Nanobody design against a Saccharomycetales Mss4-like protein

Target, the Mss4-like protein: MSYLTYEEAKDFENAILRCPFEKCNARLIKLLPALLETKTVITGAPEMTRESTQFFKVNDVWDFDNIGVLRPAELKTELSVVGPLAKVERLLICSDCDRGPLGFAGFKDDSETDVKKLSYFLSCESVLYDKQ

Starting nanobody (both chains numbered sequentially): QVQLQESGGGLVQTGGSLRLSCKASGRTESIGEMAWSRQAPGKQREFVASIDWSDGSAYYSGSVKGRFTVSRDNAKETVYLQMNDLKPEDSAVYYCAARAETPSSDPEIITIYWGRGTQVTVSS

A model of the two together, with the target as the first chain:
């Protein structure tokens, strides 16, 4: 059993997306067709585990099977506006091994503070694909 | 570490009611919010309701608003989902989830824990 990189598996509907790190590979989210269709190019994203240009948009943290959401001690202001976000507030990590970043999250509106309103972006390149 | 155990599922007729319970155990002091989600065969898991652990503020999906009520009992570390006016489309496995916040000086980490689920079947 081996997992695929983004370059190898980008057309695999219903794959399980997994933590990319050795001795972990925890299940993150199922790549249902609806999620696959959210894929978008984002320039200026925070540095990810792998060089990243494309992201899946996850609208609700409860859609993840396993994810850690990290508030870095210090967010630089030059990272405030990324893609559709007015402000980047969080980095995504694997909650099983605490490694990443696997993505980022933030608000569309810079005055928003309700964490239930966060928009989440998972790096397509920074995860592994399990066809099952 | 947080463990979640759902109970209260079963078979009920259309228009009936059920009350689901979810008992949290382990490091429950870190829980910031609890939620219910559901998954019918062949469909995506969908959000149902959530409740803020500190102030009890509740949020509902549009499909259940007005019919379902989420509540909590702090002393029992338990969250409930009261489901009224049940419809066949409410049939699913219902999962309890917890969002645990582990505040540290830096950085803050948020982890999601899931229960094993309880089956609800609404017959015509």

All structures and binding outcomes here are predictions from modeled target–binder complexes, and none has been measured.

1. P107W + I109M, both in the nanobody's CDR3, leave predicted affinity about level. The starting design has no reliable placement on the target, and adding an aromatic ring and a flexible hydrophobic side chain does not supply one. The starting sequence remains the working design.

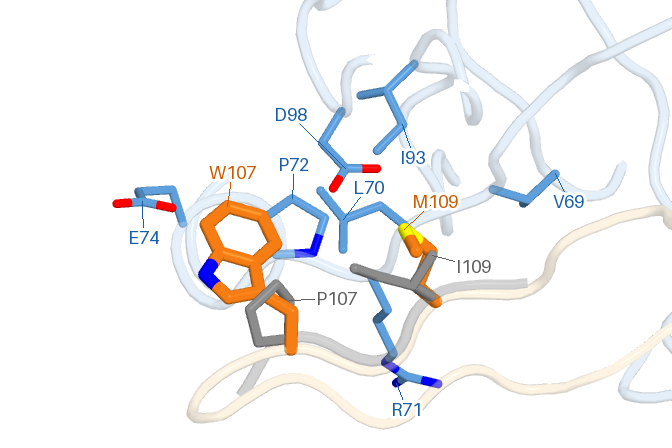
P107W + I109M near target V69, L70, R71 and I93, with old side chains in gray, new ones in orange and target residues in blue. The close-ups each come from a single predicted structure, whose polar contacts are dashed; the text follows the consensus of the predictions, so the two can differ.

2. With A35G + D52N, computed binding goes down. The mutations remove a methyl group from CDR1 and a negative charge from CDR2. Neither design docks convincingly, so contacts cannot explain the drop, and the pair is discarded.

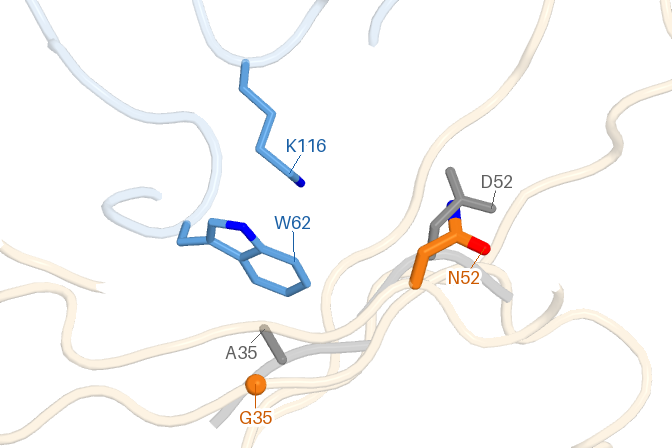
A35G + D52N with target W62 and K116.

3. P107I has a neutral predicted effect. Trading the rigid CDR3 proline for a branched hydrocarbon leaves the binding mode unresolved, and the working design is unchanged.

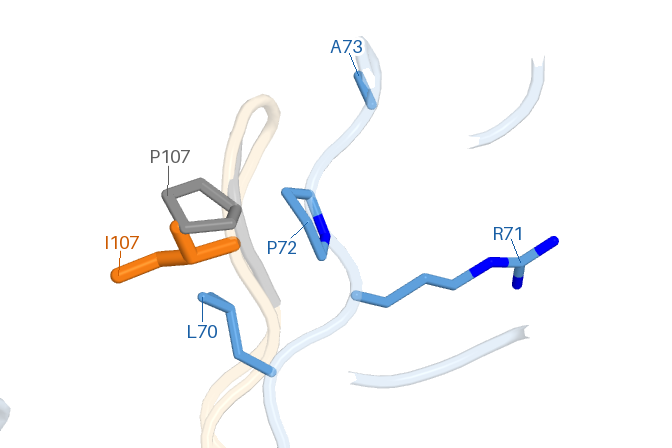
P107I beside target L70, R71, P72 and A73.

4. For D52E + I110S, computed binding holds roughly steady. A longer acid in CDR2 and a small polar residue in CDR3 still yield no dependable complex. Neither is kept.

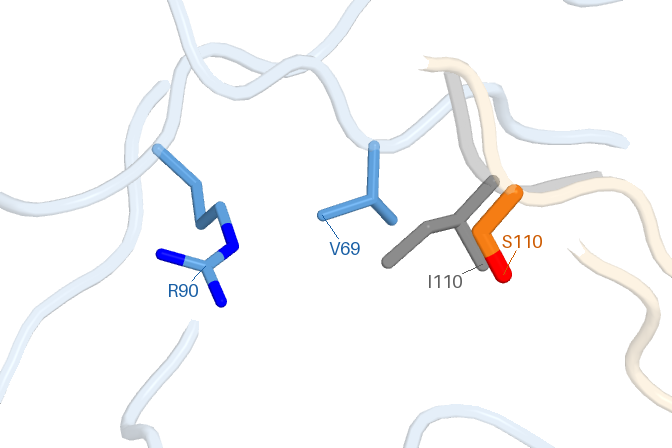
I110S with target V69 and R90.

5. I110E increases predicted affinity sharply. The nanobody now takes a defined position, with its E110 forming a backbone hydrogen bond to V69 on a target strand. Nearby, binder E108 pairs with the backbone of target R71, so CDR3 lies alongside that strand. Elsewhere, binder E33 rests against target W62 and binder D52 forms a salt bridge with target K116. Isoleucine has the same backbone groups as glutamate, so the hydrogen bond alone cannot explain the gain; an acidic side chain may suit this face of the strand better. This candidate becomes the working design.

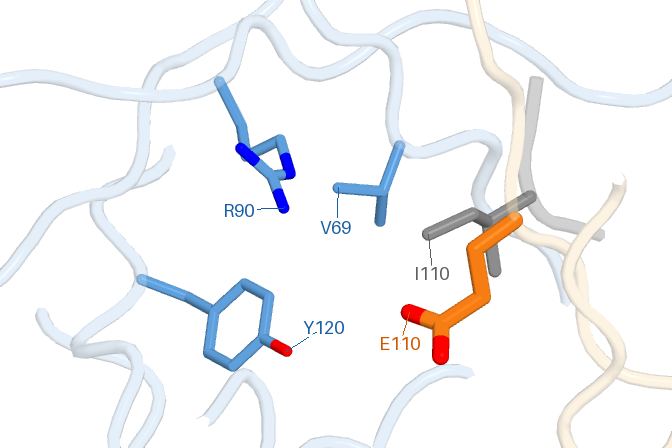
I110E with target V69, R90 and Y120.

6. The predicted effect of A98I + E110L is strongly negative. The defined placement disappears, taking with it the bond from binder 110 to target V69 and the faint contact between binder A98 and target W62. Leucine returns position 110 to a hydrocarbon like the original, but the added bulk at 98 could also be responsible. The working design stands.

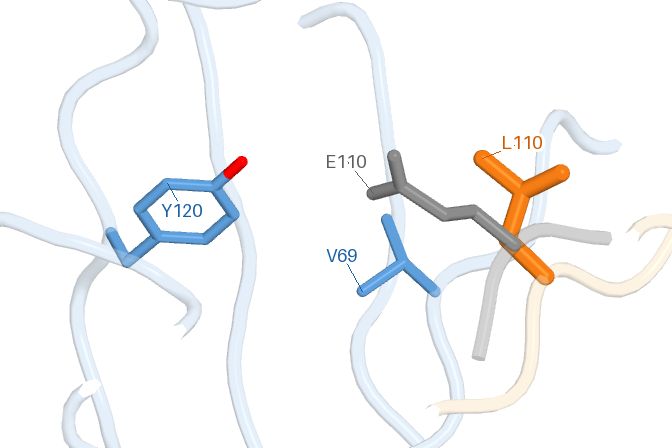
E110L with target V69 and Y120.

7. Computed binding falls steeply with I109A + T111V. Binder I109 only grazes target V69 and L70, whereas A109 sits against L70. Binder V111 contacts target S95 but lacks the hydroxyl of threonine, and the hydrogen bond to the target's I67 backbone is gone. Binder Q44 also leaves target K30, and the salt bridge to target K116 passes from binder D52 to E33. Lost polarity at 111 and reduced bulk at 109 are both plausible costs, and the pair is dropped.

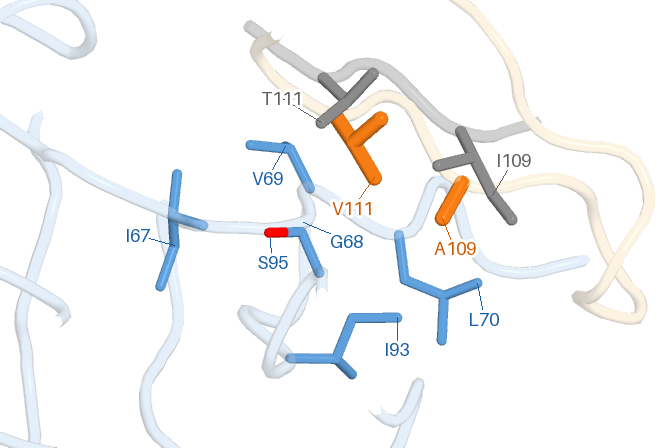
I109A + T111V among target I67, V69, L70 and S95.

8. A98F + T111W cause a large decrease in predicted affinity. The model no longer places the nanobody reliably, so binder 98 loses its light touch on target W62 and binder 111 its hydrogen bond to target I67. One or both rings may be too large for the space, and neither is retained.

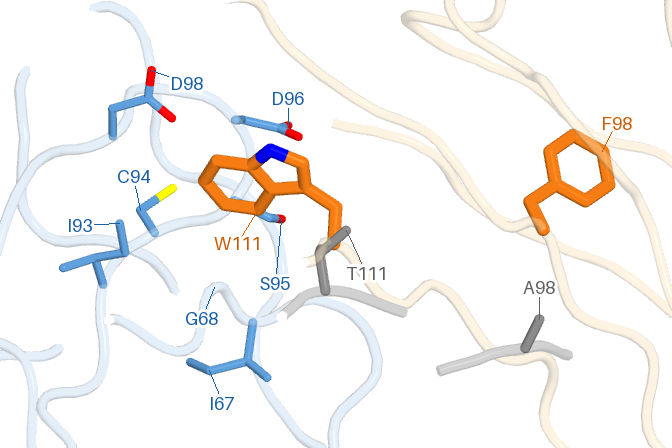
A98F + T111W with target I67, I93, S95 and D98.

9. Under E33K + P107L, computed binding goes down markedly. In CDR1, binder 33 shifts from target W62 to target K116, bringing like charges together. Binder L107 keeps the proline's contact with target L70 but not with R71, which gains a salt bridge to binder E108. Charge repulsion is a reasonable suspect, though the leucine may contribute. The candidate is set aside.

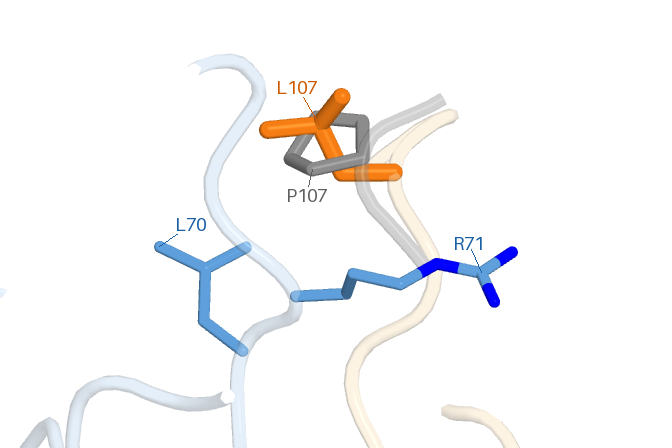
P107L beside target L70 and R71.

10. S50R + P107L also have a strongly negative predicted effect. Binder S50, in CDR2, brushes target W62 and binder P107 lies against target L70 and R71, but the candidate has no trustworthy docking. Arginine may crowd the tryptophan. Since P107L appears in this candidate and the previous one, neither partner mutation can be blamed alone, and the working design stays.

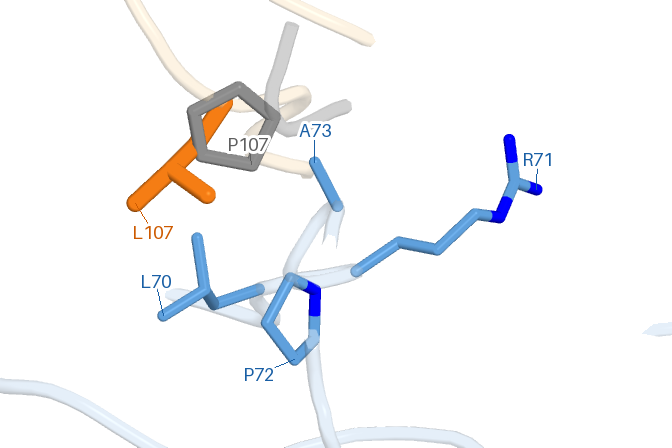
P107L with target L70, R71, P72 and A73.

11. E33Q decreases predicted affinity. Glutamine rests on target W62 as glutamate does, while binder R99 loses contact with target V61. The mutation removes charge with little change in shape, which suggests that an acid is useful here, perhaps because target K116 is close. E33 is kept.

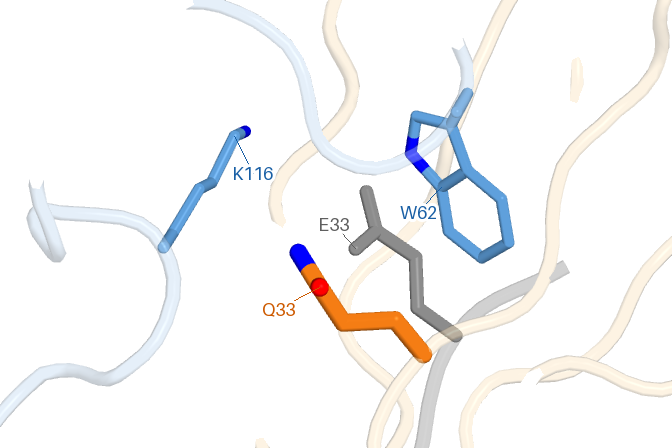
E33Q with target W62 and K116.

12. With P107Y + E108D, predicted affinity decreases. Binder Y107 contacts target L70 and P72 in place of L70 and R71, and binder D108 preserves the backbone bond to R71. Farther along, binder T111 trades its hydrogen bond to target I67 for contact with S95, binder I112 meets I67, and binder R99 loses its hydrogen bond to target Y120. Binder E33 replaces D52 at target K116. CDR3 appears to settle differently at the expense of polar contacts, and the mutations are not adopted.

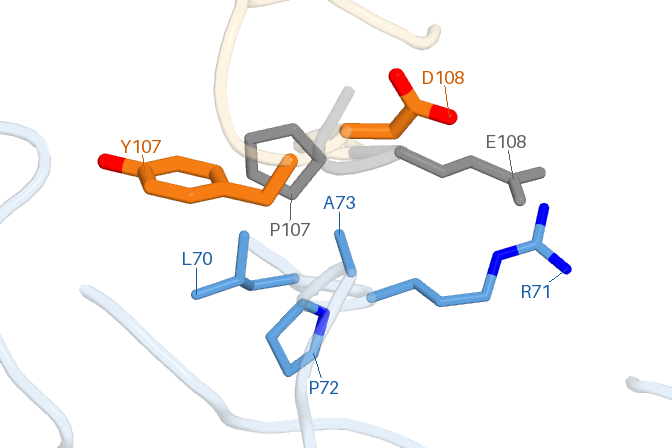
P107Y + E108D along target L70, R71, P72 and A73.

13. E108D + E110D send computed binding far down. Both charges are preserved, yet the placement becomes uncertain and the backbone bonds to target R71 and V69 are no longer supported. Aspartate is shorter than glutamate and generally less suited to extended strands, so having it at both positions may weaken the pairing. The working design keeps its glutamates.

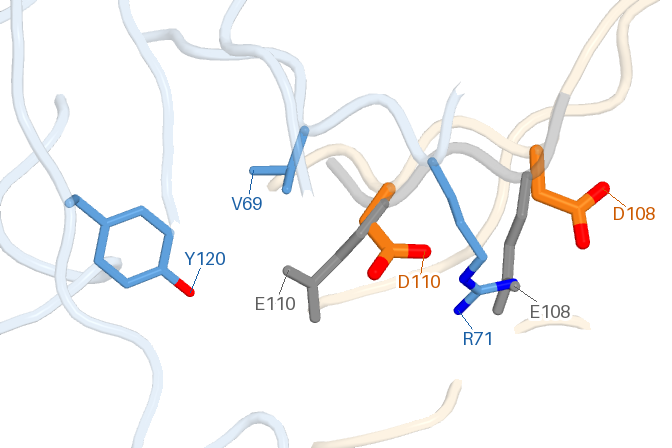
E108D + E110D with target V69, R71 and Y120.

14. I109V + T111K increase predicted affinity. Where binder I109 skims target V69 and L70, the smaller V109 nestles against target G68 and I93. Binder K111 gives up the threonine's bond to target I67 but reaches a target loop, lying against S95, hydrogen bonding to its backbone and forming a salt bridge with D98. A closer hydrophobic fit and complementary charge could each help, and their shares are not separated. Both enter the working design.

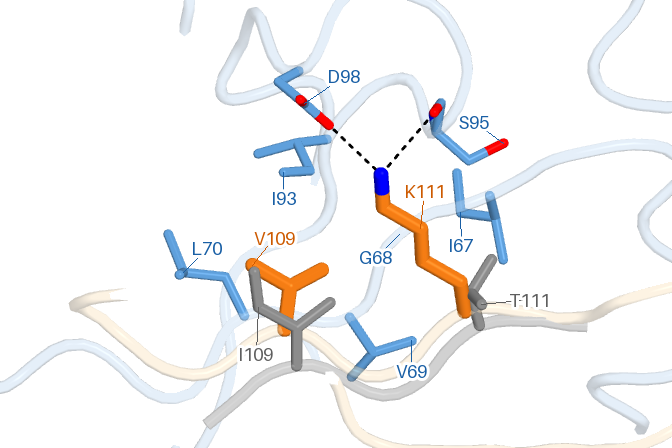
I109V + T111K with target G68, I93, S95 and D98.

15. For P107G + E108V, the predicted effect is positive. Binder P107 rests on target L70, whereas G107 passes lightly along target L70 through A73. Binder V108 retains the backbone bond to target R71. Binder D106 now contacts L70 and forms a backbone bond with A73, extending the pairing, and binder E101 gains a salt bridge with R71. Glycine may let the loop follow the target more closely, while valine favors strand geometry. The pair is carried forward.

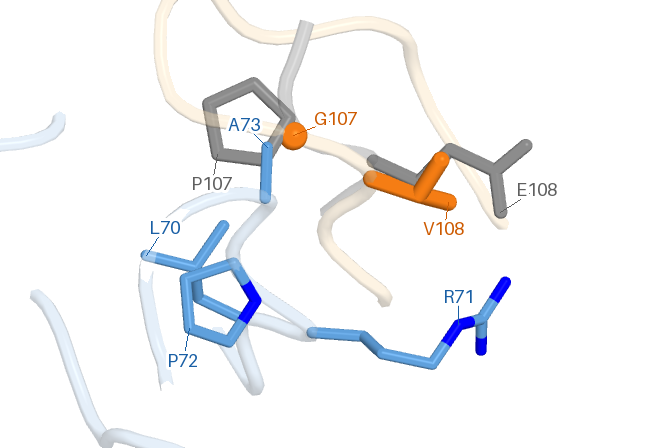
P107G + E108V along target L70, R71, P72 and A73.

16. V108A + E110D make no clear difference to predicted affinity. The backbone bonds to target R71 and V69 both survive. Binder R99 loses target V61 and Y120, while binder E33 gains a salt bridge with target K116 and binder W114 bonds to the target's F64 backbone. Aspartate at 110 is therefore tolerated here, so the loss in candidate 13 probably depends on D108 or on the earlier CDR3 sequence. The working design is unchanged.

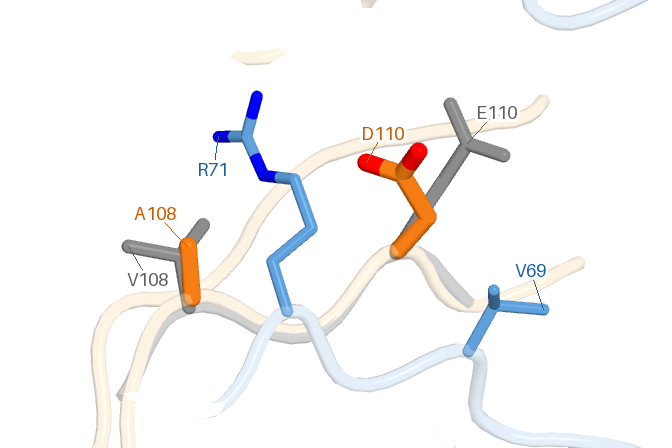
V108A + E110D with target V69 and R71.

17. D106L leaves computed binding essentially where it is. Like the aspartate, binder L106 contacts target L70 and bonds to the backbone of A73, and target K116 merely switches from binder D52 to E33. This position seems to contribute mainly through its backbone. D106 stays.

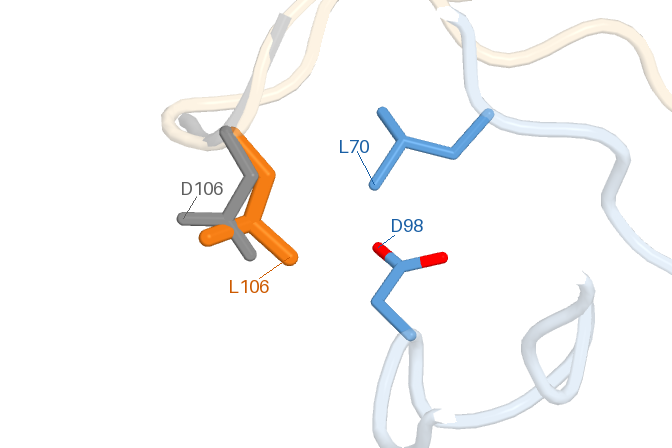
D106L with target L70 and D98.

18. With A35I + A97Y, predicted affinity decreases substantially. Both binder alanines sit against target W62. Y97 still contacts it, but I35 makes no stable target contact and binder E33 loses the tryptophan too. At target K116, binder Y59 falls away and E33 takes over the salt bridge from D52. The larger side chains probably crowd the space that receives W62, and they are not kept.

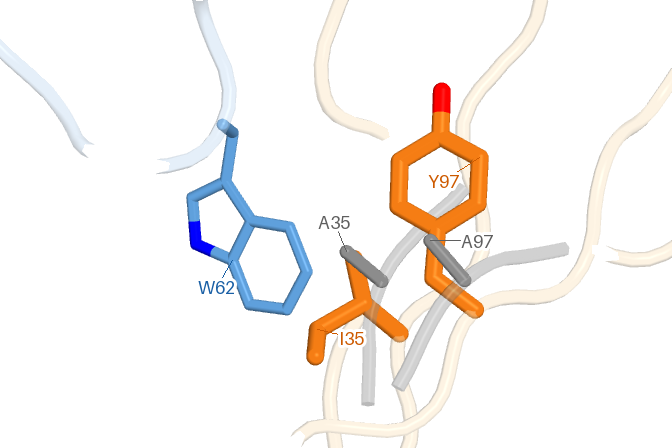
A35I + A97Y around target W62.

The best design overall is candidate 15, carrying P107G + E108V + I109V + I110E + T111K. Its modeled interface is confident and its predicted binding is far above that of the start.

Final nanobody: QVQLQESGGGLVQTGGSLRLSCKASGRTESIGEMAWSRQAPGKQREFVASIDWSDGSAYYSGSVKGRFTVSRDNAKETVYLQMNDLKPEDSAVYYCAARAETPSSDGVVEKIYWGRGTQVTVSS

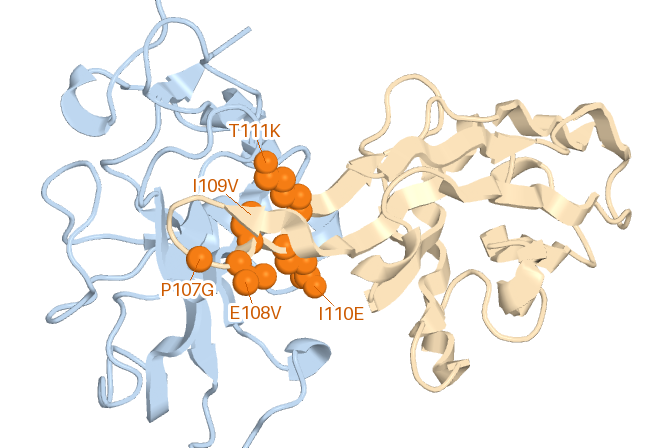
The final complex, with the target in pale blue, the nanobody in pale orange and side chains that differ from the start as orange spheres.

The predictions favor a CDR3 that pairs with the target's strand, through backbone bonds from binder 106, 108 and 110 to target A73, R71 and V69. Positions 106 and 108 allow some side-chain variety, but 110 does best with an acid, and glutamate there gives the largest predicted gain. The favored neighbors, each adopted as part of a pair, are glycine at 107, valine at 108, valine at 109 against target G68, L70 and I93, and lysine at 111 reaching target S95 and D98. Binder E101 complements target R71.

The other anchor is W62 on a target helix, surrounded by binder E33, A35, F47, A97, R99 and I112. Here the models favor small residues at 35, 50, 97 and 98, and acids at 33 and 52 near target K116. In the framework, binder R45 supplies hydrogen bonds to the target's W62–F64 backbone and a salt bridge to D65. The predictions argue against added bulk around W62, loss of the negative charge at 33, hydrophobic residues at 110 or 111, and aspartates at 108 and 110 together, though most of these warnings rest on paired mutations.